# Designing a minibinder for bleomycin resistance protein

Target, bleomycin resistance protein: MRFKAGLVVPVLRVFDLVKAHEFYVGYLGFTVDWEHRFDGEGPVYQQVSRGSLVLHLSEHHGDGTPGTLVYVYAKGVRDLHAELAGKDYPYLNPGIGPSAGAESGGACLELRDPFGNTLRIDERED

Starting binder: MSFEEAKELFVRLIREKFPKDKVEIVREEEDRVALRLKKRGFTFYFLLRPEGAQVAVFSPRGRFLAMEEVEGVEPDDIREAVEQAAEMVYEYAS

Predicted complex (target, then binder):
Amino acid sequence: MRFKAGLVVPVLRVFDLVKAHEFYVGYLGFTVDWEHRFDGEGPVYQQVSRGSLVLHLSEHHGDGTPGTLVYVYAKGVRDLHAELAGKDYPYLNPGIGPSAGAESGGACLELRDPFGNTLRIDERED
Amino acid sequence: MSFEEAKELFVRLIREKFPKDKVEIVREEEDRVALRLKKRGFTFYFLLRPEGAQVAVFSPRGRFLAMEEVEGVEPDDIREAVEQAAEMVYEYAS
Repeated sequence: MRFKAGLVVPVLRVFDLVKAHEFYVGYLGFTVDWEHRFDGEGPVYQQVSRGSLVLHLSEHHGDGTPGTLVYVYAKGVRDLHAELAGKDYPYLNPGIGPSAGAESGGACLELRDPFGNTLRIDERED
Repeated sequence: MSFEEAKELFVRLIREKFPKDKVEIVREEEDRVALRLKKRGFTFYFLLRPEGAQVAVFSPRGRFLAMEEVEGVEPDDIREAVEQAAEMVYEYAS
């Protein structure tokens, strides 16, 4: 059987769940799907998602390194930008740039979380 | 089958896969159930999302081991998800 990948889930290192949730849930509109912590204590590992964009956020030592870039193909980037512009998140005021695709008229949005992880959301045609 | 029926089947099949362990339901909601193997310490989440069902497996120390997309909520789908989750437990212990 030839190799075929399924869902790819970036695992991002976080250091403060309150700050992580302010960014991913409050600002970017992700939902916390589940979270796990041994016996209610210790580092958290959780899944957050918005539609098909699924990320894992980990407090575990050794998971991820600050400065990670996640490149995302998307649609509706201008709508997302407008949504974010309407929120009171004090640490970002992202601009919108041209898509990385040379032939597309799409938009690109770059979002840096409090821990140095970056989502680069690039609008592409089919 | 309904997702409630799928949760019940998932719980039953996990109990069948680990007959010498005590399977504790540690969380149950409309869209999810979480099970813990009390002796071995593994945790399974069976979750319904808008895009489909999902199983996640955690080690005794809380480390994420695996996640499986569950293609549907029919009996064969649930059986396959349980087989995959159980294999993770056995491979981890070997």

Every structure and outcome here comes from computational prediction of the interface, and none has been measured.

## Round 1

What do Y45F and F58Y do to the starting binder?

The modelled interaction gets weaker. The swaps remove a hydroxyl from strand 3 and add one to strand 4, but neither design has a reliable placement on the target, so contacts cannot explain the loss.

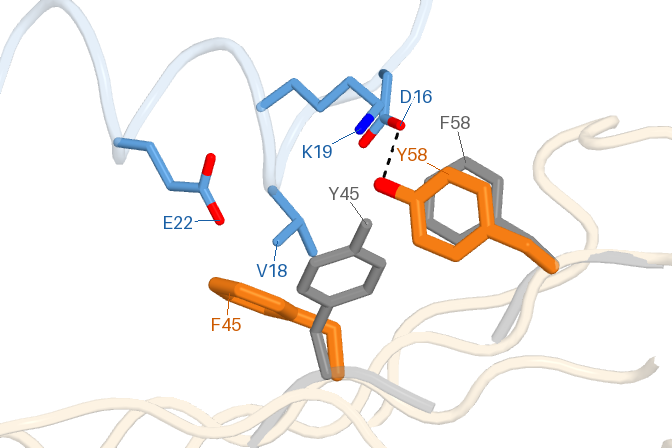
Y45F and F58Y near target D16, V18, K19 and E22, with the old binder laid onto the new pose, old side chains gray, new ones orange and target residues blue. In every panel, a dashed line is a polar contact in that particular model; only those that persist from model to model count as bonds in the text.

## Round 2

How do E51D and F58W fare?

They weaken the modelled interaction. An acidic loop residue shortens and the strand 4 aromatic grows, with the binder's placement still uncertain.

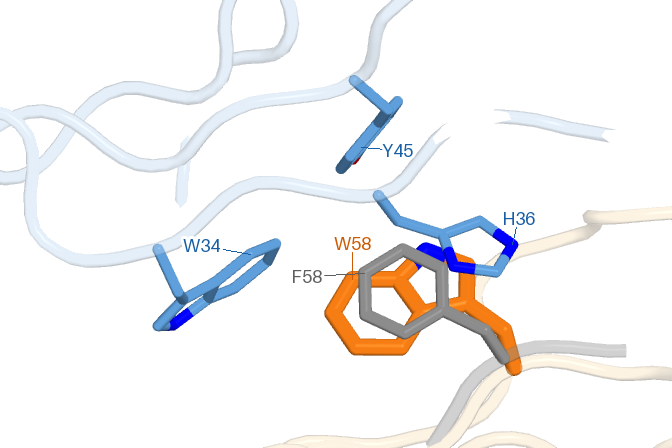
F58W beside target W34, H36 and Y45.

## Round 3

What happens with F64M alone?

The modelled interaction stays about the same. A flexible side chain replaces a loop aromatic without settling the pose, and the starting design remains the current lead.

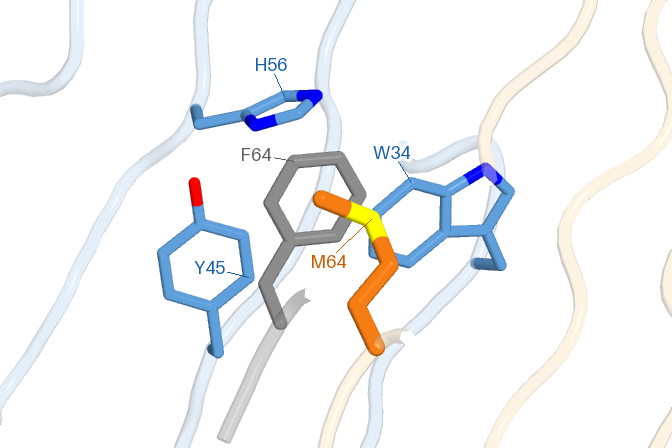
F64M with target W34, Y45 and H56.

## Round 4

What about F64L with E69L?

Predicted strength is essentially unchanged. Leucines in the loop and strand 5 still yield no dependable pose, and neither is kept.

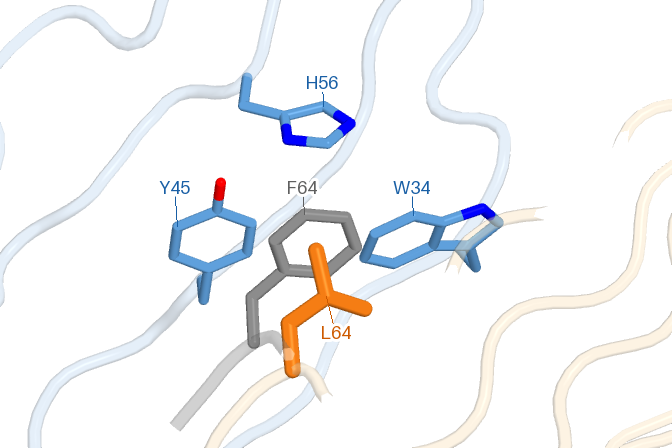
F64L near target W34, Y45 and H56.

## Round 5

What follows from E51R and Q54K?

A weaker modelled interaction follows. Both swaps add positive charge, in a loop and strand 4, but the placement is too uncertain to blame repulsion.

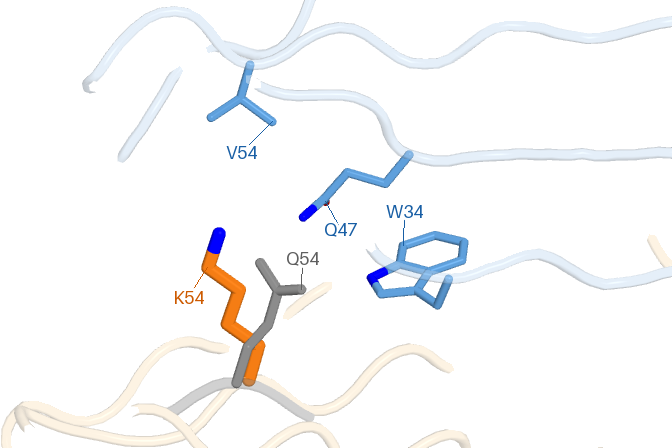
Q54K beside target W34, Q47 and V54.

## Round 6

How does the binder respond to R36Q and L47N?

Its modelled interaction weakens. Strand 2 loses a charge and strand 3 trades a hydrophobic side chain for a polar one, with no trustworthy contacts to show which matters.

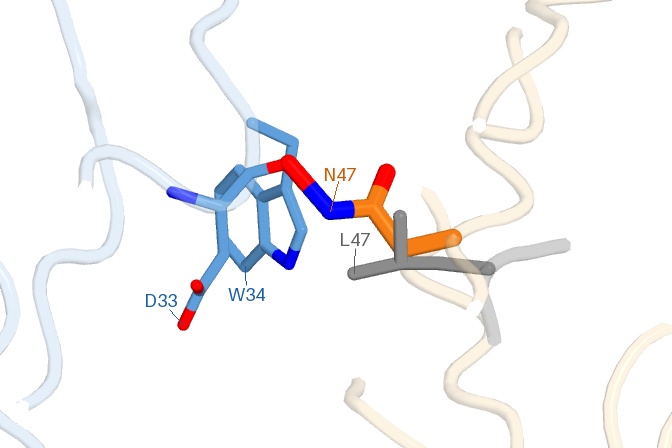
L47N with target D33 and W34.

## Round 7

What do V73A and M88L change?

The modelled interaction gets stronger, and this design becomes the current lead. It now has a credible pose, although neither A73 in a loop nor L88 in helix 2 steadily contacts the target. One or both may act through the binder's own packing.

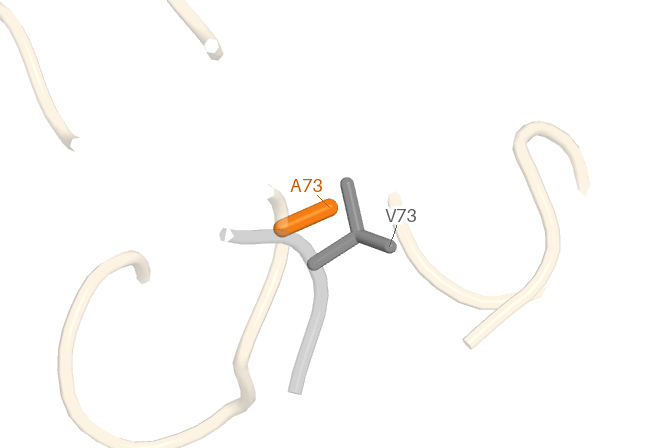
V73A, with no target residue close enough to draw.

## Round 8

What does M67L do to the current lead?

It strengthens the modelled interaction and is carried forward. Before and after, this strand 5 position only grazes target L7, V9, W34, Q47 and H56. Leucine is branched and less flexible than methionine, which may suit this partly hydrophobic patch, though the unchanged contacts leave the reason open.

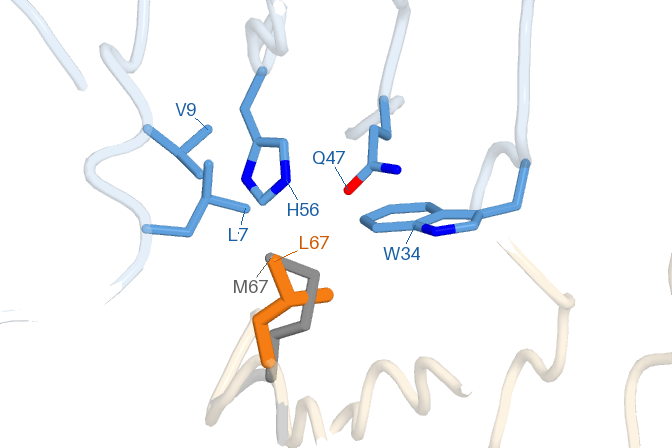
M67L among target L7, V9, W34, Q47 and H56.

## Round 9

Where do R32S and L47D take the design?

The modelled interaction becomes far weaker, and the pose turns unreliable. In the current lead, R32 on strand 2 hydrogen-bonds to the backbone of target V32 and D33, and both it and binder L47 rest against D33. Serine probably lacks arginine's reach, while aspartate would put negative charge beside an acid. Either could account for the loss.

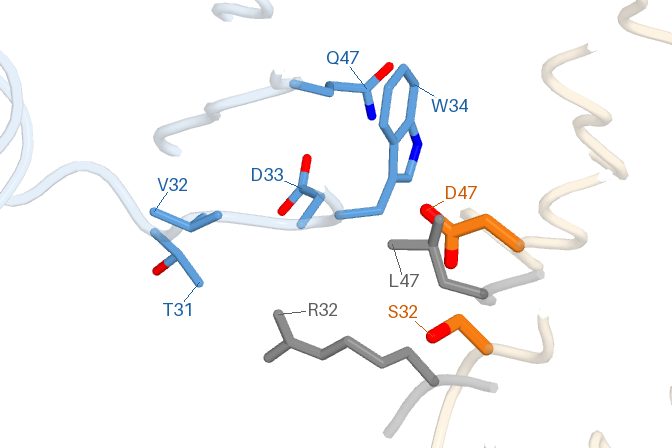
R32S and L47D with target T31, V32, D33, W34 and Q47.

## Round 10

What is the effect of R36L and R61I?

They make the modelled interaction much weaker, leaving no dependable pose. Binder R36 has no steady target contact beforehand, and R61, in a loop, only brushes target F38. Trading charges for hydrophobic groups might disturb the binder itself, but these contacts do not explain so large a drop.

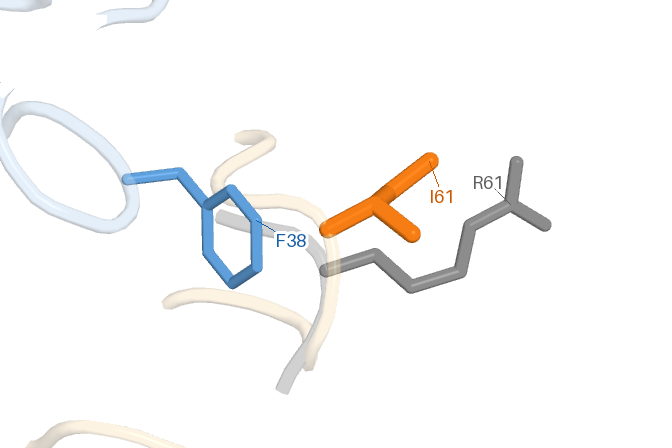
R61I beside target F38.

## Round 11

How do R61L and L67V turn out?

The modelled interaction weakens sharply, and the placement becomes uncertain. The swaps alter two light contacts, binder R61 with target F38 and binder L67 with the patch around target W34. Both hydrophobic replacements of R61 accompany large losses, hinting that arginine matters there, although neither is tested alone.

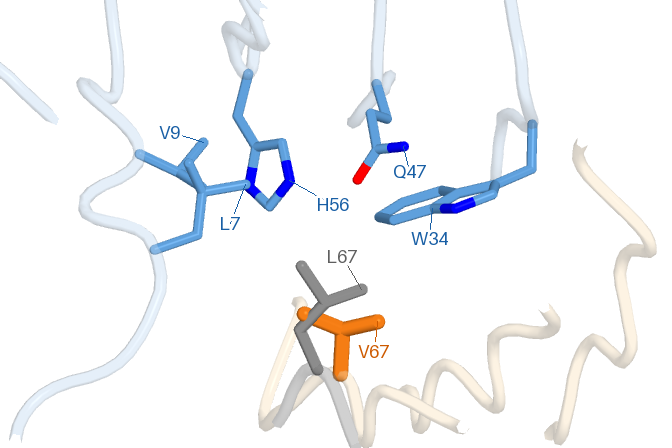
L67V among target L7, V9, W34, Q47 and H56.

## Round 12

What if L67V is paired with F64L?

The modelled interaction gets weaker. Binder F64 lies against target W34, Y45 and H56, whereas L64 keeps only W34 and Y45. Binder R63 also loses its contact with target H60 and its salt bridge to D63. V67 now packs against target W34 and binder Q54 hydrogen-bonds to it, but these gains apparently do not compensate.

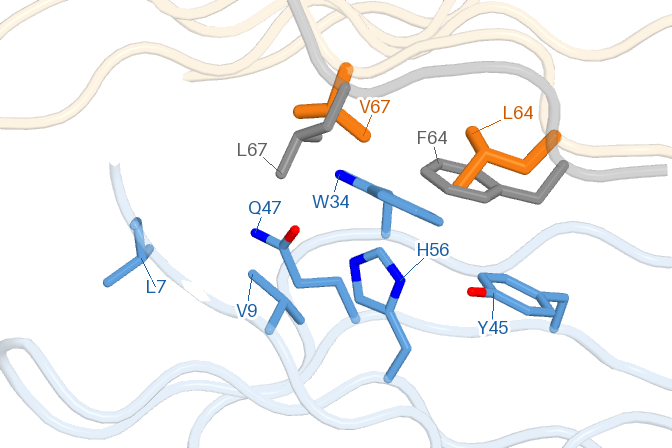
F64L and L67V with target L7, V9, W34, Y45, Q47 and H56.

## Round 13

What comes of P60F and L67Y?

The result is a far weaker modelled interaction with no reliable pose. In the current lead, loop residue P60 skims target F38 and L67 skims the patch around target W34. Large rings may crowd these sites, and removing proline may loosen the loop.

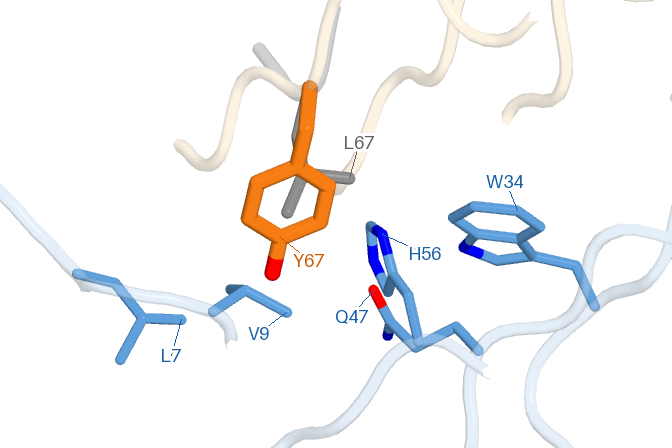
L67Y near target L7, V9, W34, Q47 and H56.

## Round 14

How do the neighboring loop swaps G62K and R63S fare?

Together they strengthen the modelled interaction, and both join the current lead. Where G62 only grazes target H36, F38 and H60, K62 packs against F38 and D39 and forms a salt bridge with D39. S63 gives up arginine's contact with target H60 and salt bridge to D63, and just brushes F38.

Farther away, binder R27 now rests on target V32. Binder R32 exchanges its backbone hydrogen bonds and D33 packing for contact with target T31 and a salt bridge to D33. The gain cannot be assigned to one swap.

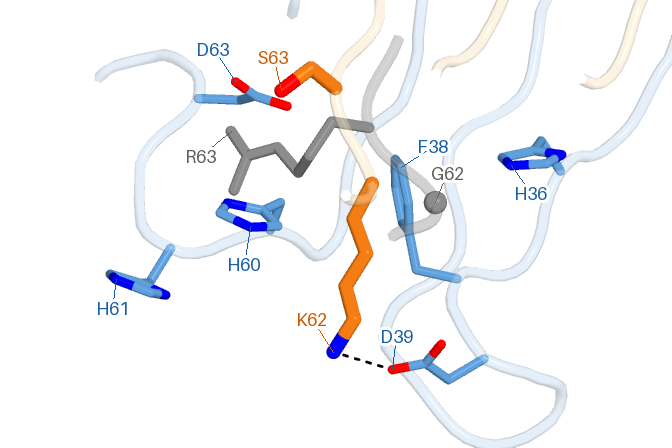
G62K and R63S with target H36, F38, D39, H60, H61 and D63.

## Round 15

What do F58Q and S63W bring?

They bring a much weaker modelled interaction. Binder F58 nestles among target W34, H36, F38 and Y45, while Q58 retains only H36. W63 loses serine's light touch on target F38 and finds no steady partner. Removing a ring from an aromatic cluster is a likely cause, despite a new hydrogen bond from binder R27 to the target V32 backbone, but the swaps are not tested separately.

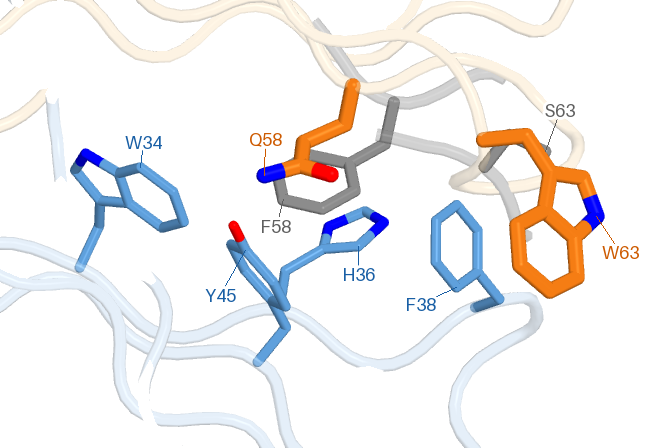
F58Q and S63W near target W34, H36, F38 and Y45.

## Round 16

What happens with K62G and S63I?

The modelled interaction weakens. Glycine loses lysine's packing and its salt bridge to target D39, and I63 grazes target H60 instead of F38. Binder R27 and R32 also revert to their contacts from before round 14, so the loss may reach beyond the loop.

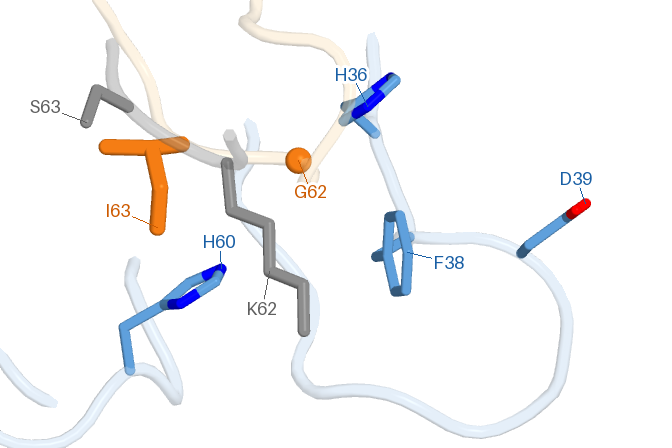
K62G and S63I with target H36, F38, D39 and H60.

## Round 17

How does strand 3 take Y45K and L47K?

The modelled interaction gets far weaker, and the pose is no longer dependable. In the current lead, binder Y45 packs against target W34 and H36 and hydrogen-bonds to H36 and the E35 backbone, while binder L47 rests on target D33. Lysine cannot reproduce tyrosine's ring and hydroxyl, and any attraction between K47 and D33 appears insufficient.

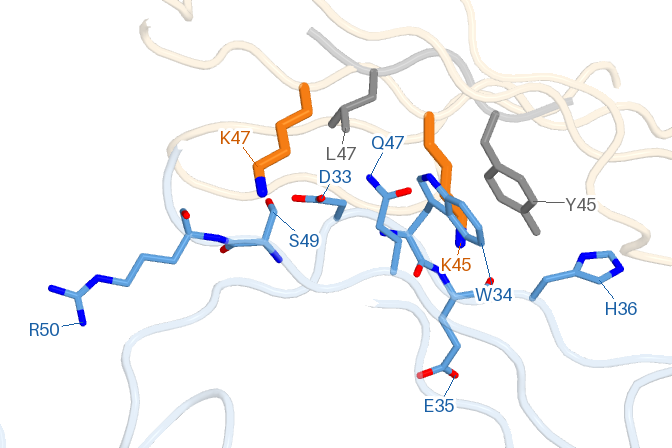
Y45K and L47K, laid onto the earlier design's pose, near target D33, W34, E35 and H36.

## Round 18

What does K62G do alongside Y90R?

The modelled interaction gets stronger, and both swaps are kept. G62 again gives up the salt bridge to target D39, only brushing H36 and F38. Binder F58 loses its packing against F38, while binder R27 gains a hydrogen bond to the target V32 backbone. Position 90, in helix 2, has no steady target contact before or after, so any contribution is probably indirect. The contacts do not fully explain the gain, but the K62 salt bridge appears dispensable.

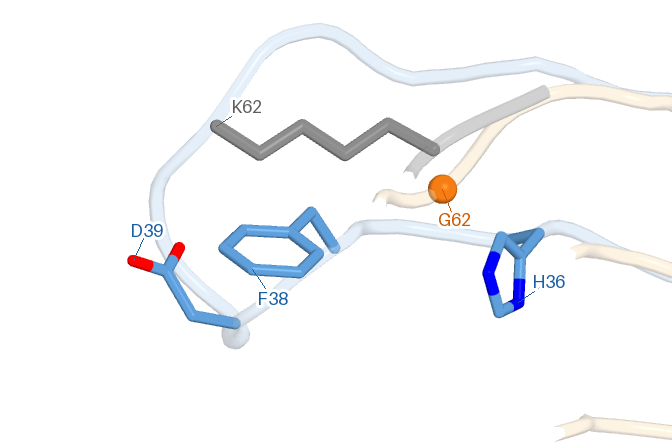
K62G beside target H36, F38 and D39.

## What does this target want from a binder?

The best design comes from round 18: MSFEEAKELFVRLIREKFPKDKVEIVREEEDRVALRLKKRGFTFYFLLRPEGAQVAVFSPRGSFLALEEVEGAEPDDIREAVEQAAELVREYAS

It carries R63S, M67L, V73A, M88L and Y90R, with a confidently predicted interface and a modelled interaction far stronger than at the start.

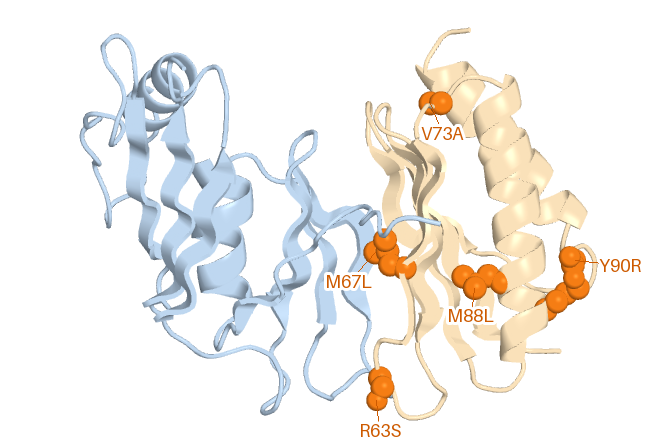
The final complex, with the target pale blue, the binder pale orange and side chains that differ from the start as orange spheres.

The predictions favor a binder sheet laid against the target's strands, with aromatics at its center. Binder Y45 and F58 meet target W34 and H36, the tyrosine adding hydrogen bonds, while F64 covers target Y45 and H56. Small binder residues A56 and T43 fit against W34 and H36, respectively. Leucine appears to suit binder position 47, and leucine at 67 is the only gain isolated by a single swap.

Around this center, the predictions favor long polar side chains. Binder R27 hydrogen-bonds to the target V32 backbone, R32 engages target D33 and S49, R49 reaches target S49 and the G51 backbone, and Q54 bonds to target Q47. Binder E51 and E69 add packing against target G51 and L7, respectively.

The predictions disfavor replacing the aromatics at binder positions 45 and 58 with flexible polar residues, making 47 polar or charged, shortening R32, and putting large hydrophobic residues at 60, 61 or 63, or valine or tyrosine at 67. These warnings all come from paired swaps, so each is tentative. Positions away from the interface also deserve attention, since changes at 73, 88 and 90 accompany predicted gains without steadily touching the target.